Q: The target is START-like domain-containing protein: MSDKKKFNLEYEIKSSPRILYSFISEANGLNQWFADKVVYRDQTFTFTWDDEEQKAKLLAAKENKFVRFRWLDDEPQYYFEMEIVQDELTNDVALNITDFATEDTIAERKLIWDNQIDYLFGVIGA

The starting antibody Fv, numbered sequentially along each chain, is: VH: QVQLVQSGAEVKKPGASVKVSCKASGYNITYSYMNWVRQAPRQGLEWMGMINLKDGKTRYAQKFKDRVTMTRDTSTSTVYMELSSLRSEDTAVYYCARAINYNLLYKIDYWGQGTLVTVSS VL: DIVMTQTPLSLSVTPGQPASISCRSSESPVSSRRILNLYWYLHKPGQPPQLLIYLYVLRYSGVPDRFSGSGSGTDFTLKISRVEAEDVGVYYCMQKKKSLLTFGGGTKVEIK

Predicted starting complex, target first:
Amino acid sequence: MSDKKKFNLEYEIKSSPRILYSFISEANGLNQWFADKVVYRDQTFTFTWDDEEQKAKLLAAKENKFVRFRWLDDEPQYYFEMEIVQDELTNDVALNITDFATEDTIAERKLIWDNQIDYLFGVIGA
Amino acid sequence: QVQLVQSGAEVKKPGASVKVSCKASGYNITYSYMNWVRQAPRQGLEWMGMINLKDGKTRYAQKFKDRVTMTRDTSTSTVYMELSSLRSEDTAVYYCARAINYNLLYKIDYWGQGTLVTVSS
Amino acid sequence: DIVMTQTPLSLSVTPGQPASISCRSSESPVSSRRILNLYWYLHKPGQPPQLLIYLYVLRYSGVPDRFSGSGSGTDFTLKISRVEAEDVGVYYCMQKKKSLLTFGGGTKVEIK
Repeated sequence: MSDKKKFNLEYEIKSSPRILYSFISEANGLNQWFADKVVYRDQTFTFTWDDEEQKAKLLAAKENKFVRFRWLDDEPQYYFEMEIVQDELTNDVALNITDFATEDTIAERKLIWDNQIDYLFGVIGA
Repeated sequence: QVQLVQSGAEVKKPGASVKVSCKASGYNITYSYMNWVRQAPRQGLEWMGMINLKDGKTRYAQKFKDRVTMTRDTSTSTVYMELSSLRSEDTAVYYCARAINYNLLYKIDYWGQGTLVTVSS
Repeated sequence: DIVMTQTPLSLSVTPGQPASISCRSSESPVSSRRILNLYWYLHKPGQPPQLLIYLYVLRYSGVPDRFSGSGSGTDFTLKISRVEAEDVGVYYCMQKKKSLLTFGGGTKVEIK
């Protein structure tokens, strides 16, 4: 039985919510940073990294706000989510990540997220 | 509780084949890879290939691709490596080693005890 | 194939002193999305190899904090802040790129 814990990460990003949403919600956008190849069909994203596929079901999305996914290989209670928030006073945009990992693997998951988000920064010019 | 238990030592003549088994327990093997790594006397570790235990797809190091076959039997949780056309240079300890591949992470963390294969004329 | 070159080939270290092992790859081992699949293993005689470091910097469960990994580009380092008798063995770097794995040639660490 898996005992994954929920954890959260936050990344400040120089982008409008609309542009950021296109990069986190669409196959063409995700293809530019998240995976080598992305195909979307029937509410399922197929991501390819280094010739290996991993599939995630799209659970929920709200335009310019968030997208939530579940890896098909995970138990149904686990998911990952990317949420866009904008500070009303500064107009700073943040990308909030919710994910799940066992307590002893949270550090490795954070390192992977850090590297992927760094790639996103490079792609969108942040 | 992850365990990888390999078959026993073998002695073979040049030109023969050897098939080493690796029985896995303590986890769901269908979301893992099994790697095979060998070490000849006074030599370093040498990766031979891997098999995806979900679908049986293999990747072999170029040096071995014409002589190695990796298979699995999911009903017995057992992985096999067969090396053909043996030469004296194939004398080595052969290890199976599990990897979990999860969202870009590939981590070989558990190893079998090793199987000595001796090829002697 | 990526070639991994380790230096030195051997080290003789006074107990309690630091040790440093270098690993150089013939091309960047950065895989998809800038993940550095760079690993360090210790192989003691009579035992299977054991994982020390993965993702070039993370210690595997149970590995003492005297072990640390670092690096960038094609140059990677394993450091042992204070070598102990149990650290004797051969250290290997390893990389994974496009489902192909390559070990370095090894660095033997001995106590003098």

A: All structures and binding effects here are computed and would need confirming by experiment.

Q: Light-chain Ser99, in CDR-L3, grazes target Asp50 and Glu52. Would you expect p.Ser99Arg to destabilise the complex?

A: No, predicted stability stays about the same. Arginine rests against target Glu52 without forming a salt bridge, and contacts elsewhere are both gained and lost. The starting design stays.

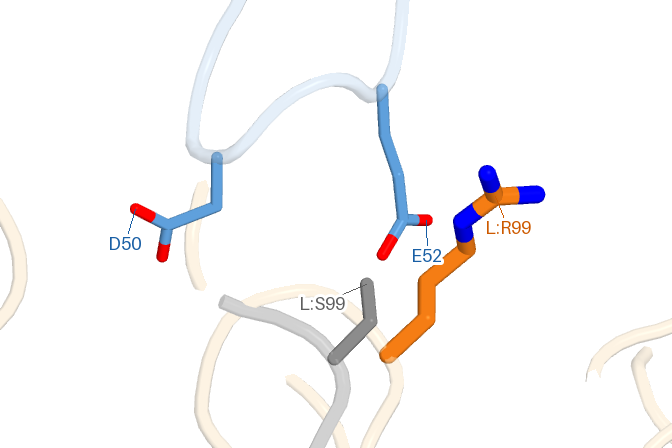
Light-chain p.Ser99Arg is shown with the old side chain gray, the new one orange, and target Asp50 and Glu52 blue. Only one of the repeated predictions is pictured each time, with dashes for its possible hydrogen bonds; only those that persist from model to model count as bonds in the text.

Q: Light-chain Leu55, in CDR-L2, lies against target Glu108 and Leu111 on a helix. Rate p.Leu55Thr: helps, hurts, or neutral?

A: It hurts predicted binding, so leucine stays. No reliable pose emerges, but the smaller, more polar threonine may cover the helix less well.

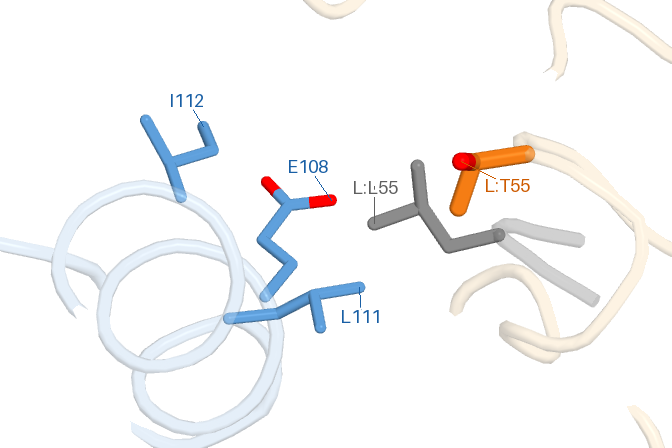
Light-chain p.Leu55Thr is shown with target Glu108, Leu111 and Ile112.

Q: Does binding rise when that same light-chain leucine undergoes p.Leu55Val?

A: No, it is predicted to fall, again without a dependable pose. Valine is nonpolar, so polarity alone cannot explain both results. Both replacements are shorter and branch nearer the backbone, suggesting that leucine's reach or shape matters.

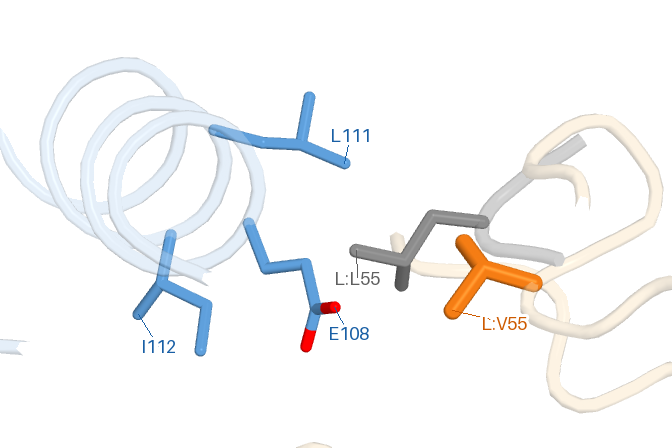
Light-chain p.Leu55Val appears beside target Glu108, Leu111 and Ile112.

Q: Heavy-chain Asn101, in CDR-H3, only brushes target Glu52. Would you expect p.Asn101Phe to destabilise the complex?

A: No, the complex is likely stabilised, and this candidate becomes the best design so far. Phenylalanine settles against target Trp49 and Glu52, probably burying surface that asparagine leaves open. Meanwhile, heavy-chain Asn103 loses contact with target Trp71.

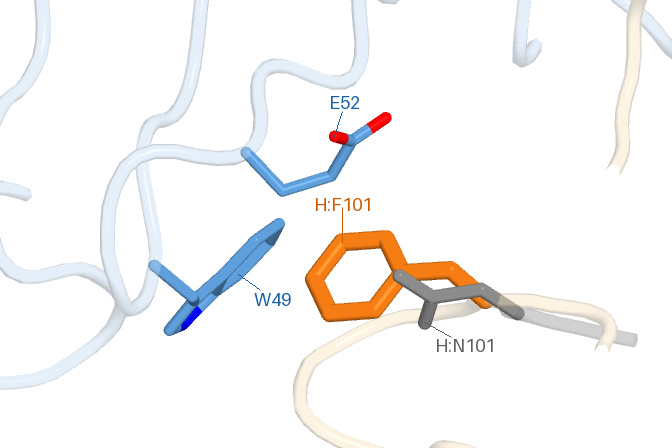
Heavy-chain p.Asn101Phe is shown with target Trp49 and Glu52.

Q: Heavy-chain Leu105, also in CDR-H3, leans on target Glu108. Does p.Leu105Arg help, hurt, or make no difference?

A: It hurts predicted binding badly and is dropped. The pose is uncertain, so contacts cannot explain why. Despite the nearby glutamate, this spot may need a compact nonpolar side chain.

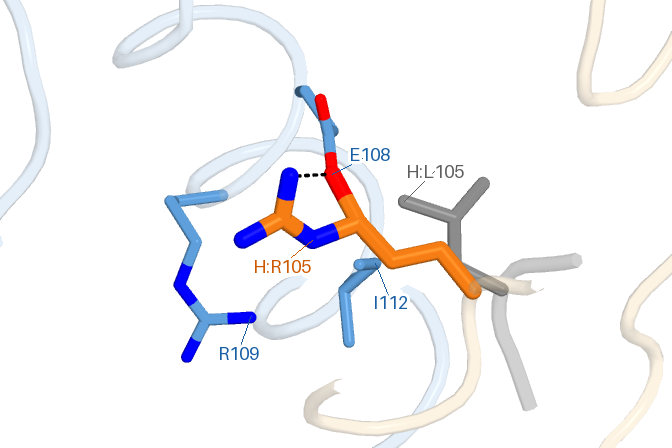
Heavy-chain p.Leu105Arg appears with target Glu108, Arg109 and Ile112.

Q: Heavy-chain Asn103, in the same loop, has a backbone hydrogen bond with target Gln54. Determine whether binding rises after p.Asn103Asp.

A: No, predicted binding falls sharply, and the candidate is set aside. There is no trustworthy pose. Aspartate is close to asparagine in size, so the cost may lie in burying a negative charge among the target's aromatic residues.

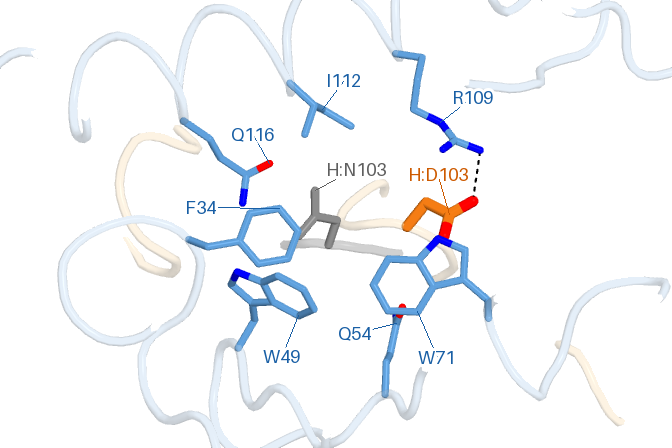
Heavy-chain p.Asn103Asp is shown with target residues including Phe34, Trp49, Gln54 and Trp71.

Q: Heavy-chain Tyr31, in CDR-H1, rests on target Asp73. Would you expect p.Tyr31Asp to destabilise the complex?

A: Yes, the complex is likely destabilised, so tyrosine stays. Aspartate makes no lasting target contact. It lacks the ring's broad surface and may be repelled by the target's acidic Asp73, Asp74 and Glu75.

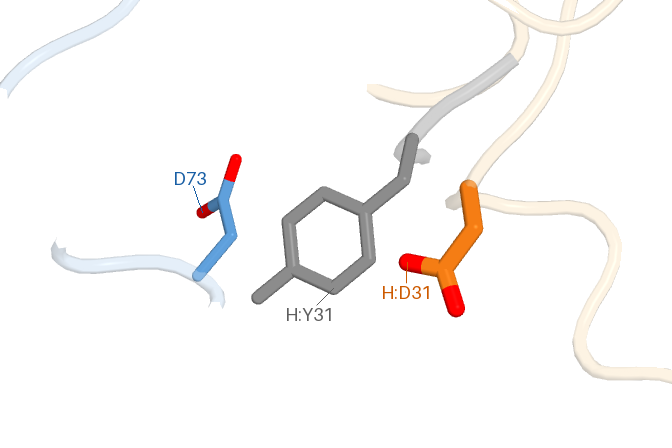
Heavy-chain p.Tyr31Asp appears beside target Asp73.

Q: Back at heavy-chain Leu105, against target Glu108, rate p.Leu105Lys: helps, hurts, or neutral?

A: It greatly hurts modelled binding, so leucine remains. As with arginine, no reliable pose emerges. Together they suggest that a nearby opposite charge does not repay the loss of nonpolar packing here.

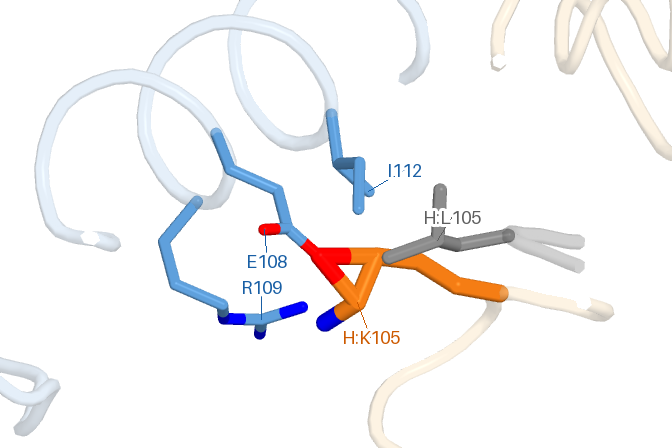
Heavy-chain p.Leu105Lys is shown with target Glu108, Arg109 and Ile112.

Q: Heavy-chain Phe101 sits against target Trp49 and Glu52. Determine whether binding rises after p.Phe101Ser.

A: No, it is predicted to fall, and phenylalanine is kept. Serine loses target Trp49 and only skims Glu52. Both small polar residues at this position fare worse than the ring, which supports the packing explanation.

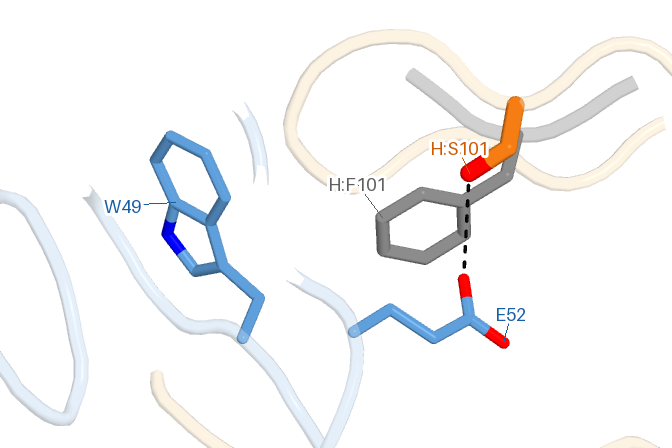
Heavy-chain p.Phe101Ser appears with target Trp49 and Glu52.

Q: Light-chain Arg33, in CDR-L1, forms a salt bridge with target Asp36. It also hydrogen-bonds to the target backbone at Asn31 and Ala35 and touches target Trp33, Ala35 and Tyr119. Would you expect p.Arg33Phe to destabilise the complex?

A: Yes, it is likely destabilised, so arginine stays. Phenylalanine contacts target Trp33, Ala35, Asp36 and Tyr119, but the salt bridge and those hydrogen bonds disappear. Packing alone apparently cannot replace them.

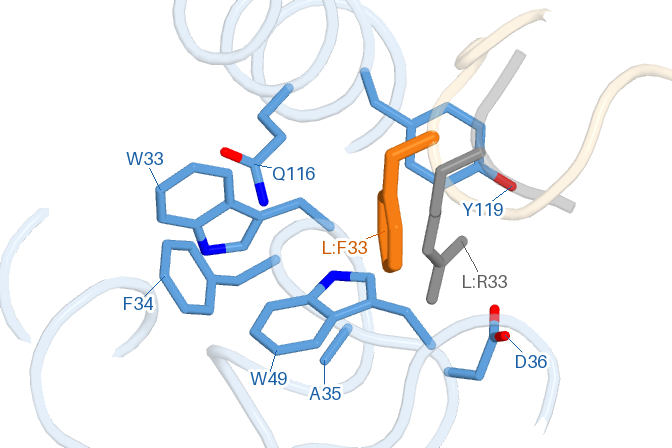
Light-chain p.Arg33Phe is shown with target residues including Trp33, Ala35, Asp36 and Tyr119.

Q: Return to heavy-chain Asn103, with its backbone hydrogen bond to target Gln54. Rate p.Asn103Met: helps, hurts, or neutral?

A: It helps predicted binding and joins heavy-chain Phe101 in the best design so far. Methionine keeps that bond and reaches target Phe34, Trp49, Ile112 and Trp113. Its flexible, nonpolar side chain seems to fill a hydrophobic pocket, which would also explain aspartate's poor showing. Elsewhere, light-chain Lys96 and Lys98 gain polar contacts with target Asp50.

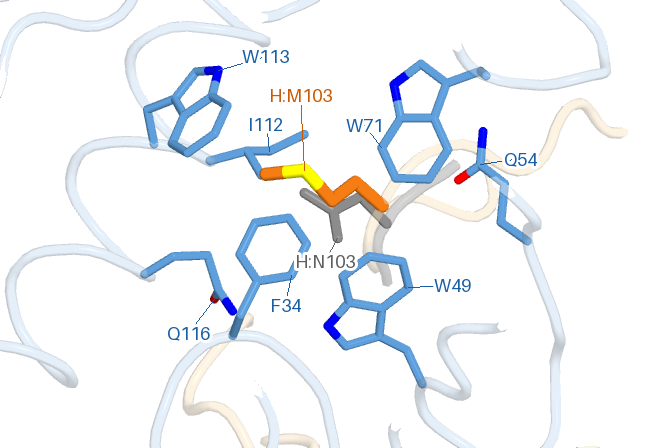
Heavy-chain p.Asn103Met appears with target residues including Phe34, Trp49, Gln54, Ile112 and Trp113.

Q: Light-chain Arg34, in CDR-L1, has a salt bridge with target Asp118 and lies against target Tyr119. Determine whether binding rises after p.Arg34Gly.

A: Yes, predicted binding rises, and the mutation is carried forward. Glycine trades those contacts for backbone hydrogen bonds with target Asn115 and Tyr119. Neighbouring light-chain Arg33 loses its salt bridge and its bonds to target Asn31 and Ala35, but gains backbone hydrogen bonds with target Gln32 and Asp36. Glycine's small size and flexibility may let the loop settle closer to the helix.

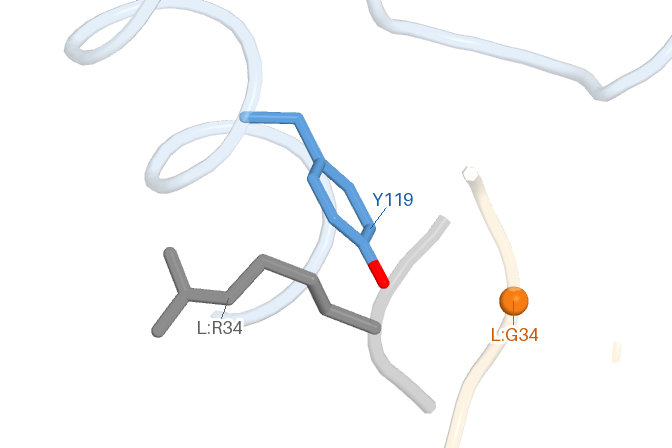
Light-chain p.Arg34Gly is shown with target Tyr119, the old binder overlaid on the new pose.

Q: Heavy-chain Leu104, in CDR-H3, touches target Trp49 and Gln116. Would you expect p.Leu104Gly to destabilise the complex?

A: No, the complex is likely stabilised by a large margin, making this the best design so far. Glycine itself hardly reaches target Trp49. However, heavy-chain Phe101 adds contacts with target Glu53 and Gln54, and heavy-chain Tyr31 with target Asp74, although heavy-chain Lys54 loses its salt bridge to target Asp73. Less bulk or a freer backbone may let the surrounding residues fit better.

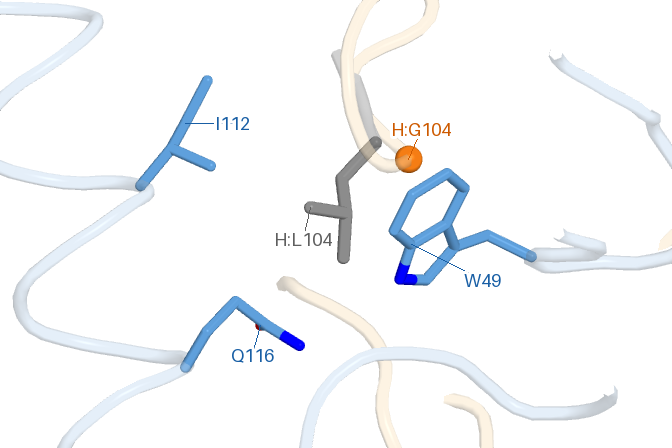
Heavy-chain p.Leu104Gly appears with target Trp49, Ile112 and Gln116.

Q: Heavy-chain Gly104 now just grazes target Trp49. Rate p.Gly104Pro: helps, hurts, or neutral?

A: It severely hurts predicted binding, so glycine stays. Proline presses against target Trp49 and Ile112, and some polar contacts form elsewhere. However, heavy-chain Tyr102 loses its hydrogen bond to target Asp99, while heavy-chain Met103 and Tyr31 lose target Trp113 and Asp74, respectively. Leucine and proline both touch more than glycine yet fare worse, suggesting that the loop needs room or flexibility here.

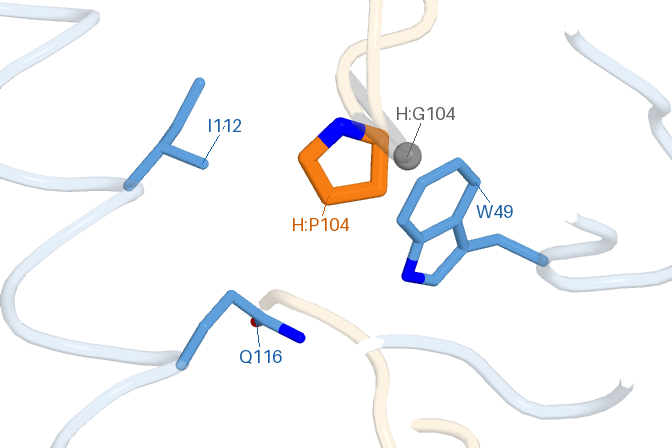
Heavy-chain p.Gly104Pro is shown with target Trp49, Ile112 and Gln116.

Q: Which candidate is best overall?

A: It is the one combining heavy-chain p.Asn101Phe, p.Asn103Met and p.Leu104Gly with light-chain p.Arg34Gly. It is predicted to bind far better than the starting design, and its interface is modelled with confidence.

Its sequence is: VH: QVQLVQSGAEVKKPGASVKVSCKASGYNITYSYMNWVRQAPRQGLEWMGMINLKDGKTRYAQKFKDRVTMTRDTSTSTVYMELSSLRSEDTAVYYCARAIFYMGLYKIDYWGQGTLVTVSS VL: DIVMTQTPLSLSVTPGQPASISCRSSESPVSSRGILNLYWYLHKPGQPPQLLIYLYVLRYSGVPDRFSGSGSGTDFTLKISRVEAEDVGVYYCMQKKKSLLTFGGGTKVEIK

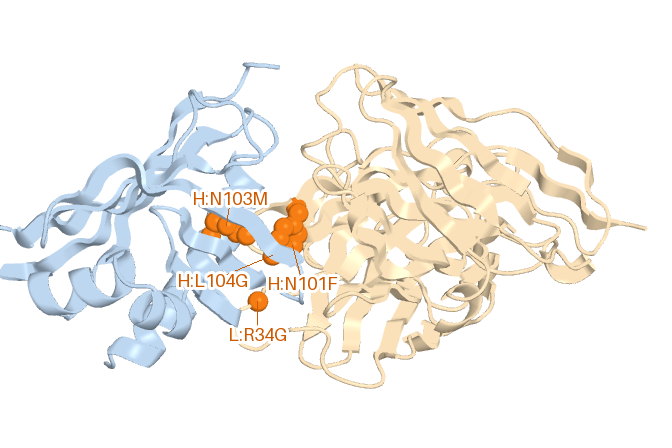
The final complex is shown with the target pale blue, the binder pale orange, and side chains that differ from the start as orange spheres.

Q: What does this target want from a binder?

A: The predictions favor a nonpolar core supplied by CDR-H3. That means an aromatic ring at heavy-chain 101 against target Trp49, a flexible hydrophobic side chain at heavy-chain 103 among target Phe34, Trp49, Trp71, Ile112 and Trp113, and leucine at heavy-chain 105 against the helix. They also favor glycine at heavy-chain 104 and light-chain 34, probably because it lets each loop seat better.

Around that core, they prefer tyrosine at heavy-chain 31 and hydrogen-bonding arginine at light-chain 33. Leucine beats shorter residues at light-chain 55 in the starting design, though it is not among the final contacts. The final model also has salt bridges from heavy-chain Arg59 to target Glu52 and from heavy-chain Lys107 to target Glu108, and heavy-chain Tyr102 hydrogen-bonds to target Trp71 and Asp99, but no mutation tests these positions.

The predictions disfavor aspartate at heavy-chain 31 or 103, positive charge at heavy-chain 105, small polar residues at heavy-chain 101, proline at heavy-chain 104 and phenylalanine at light-chain 33. Across these candidates, the fit of a whole loop appears to matter more than how much any one side chain touches.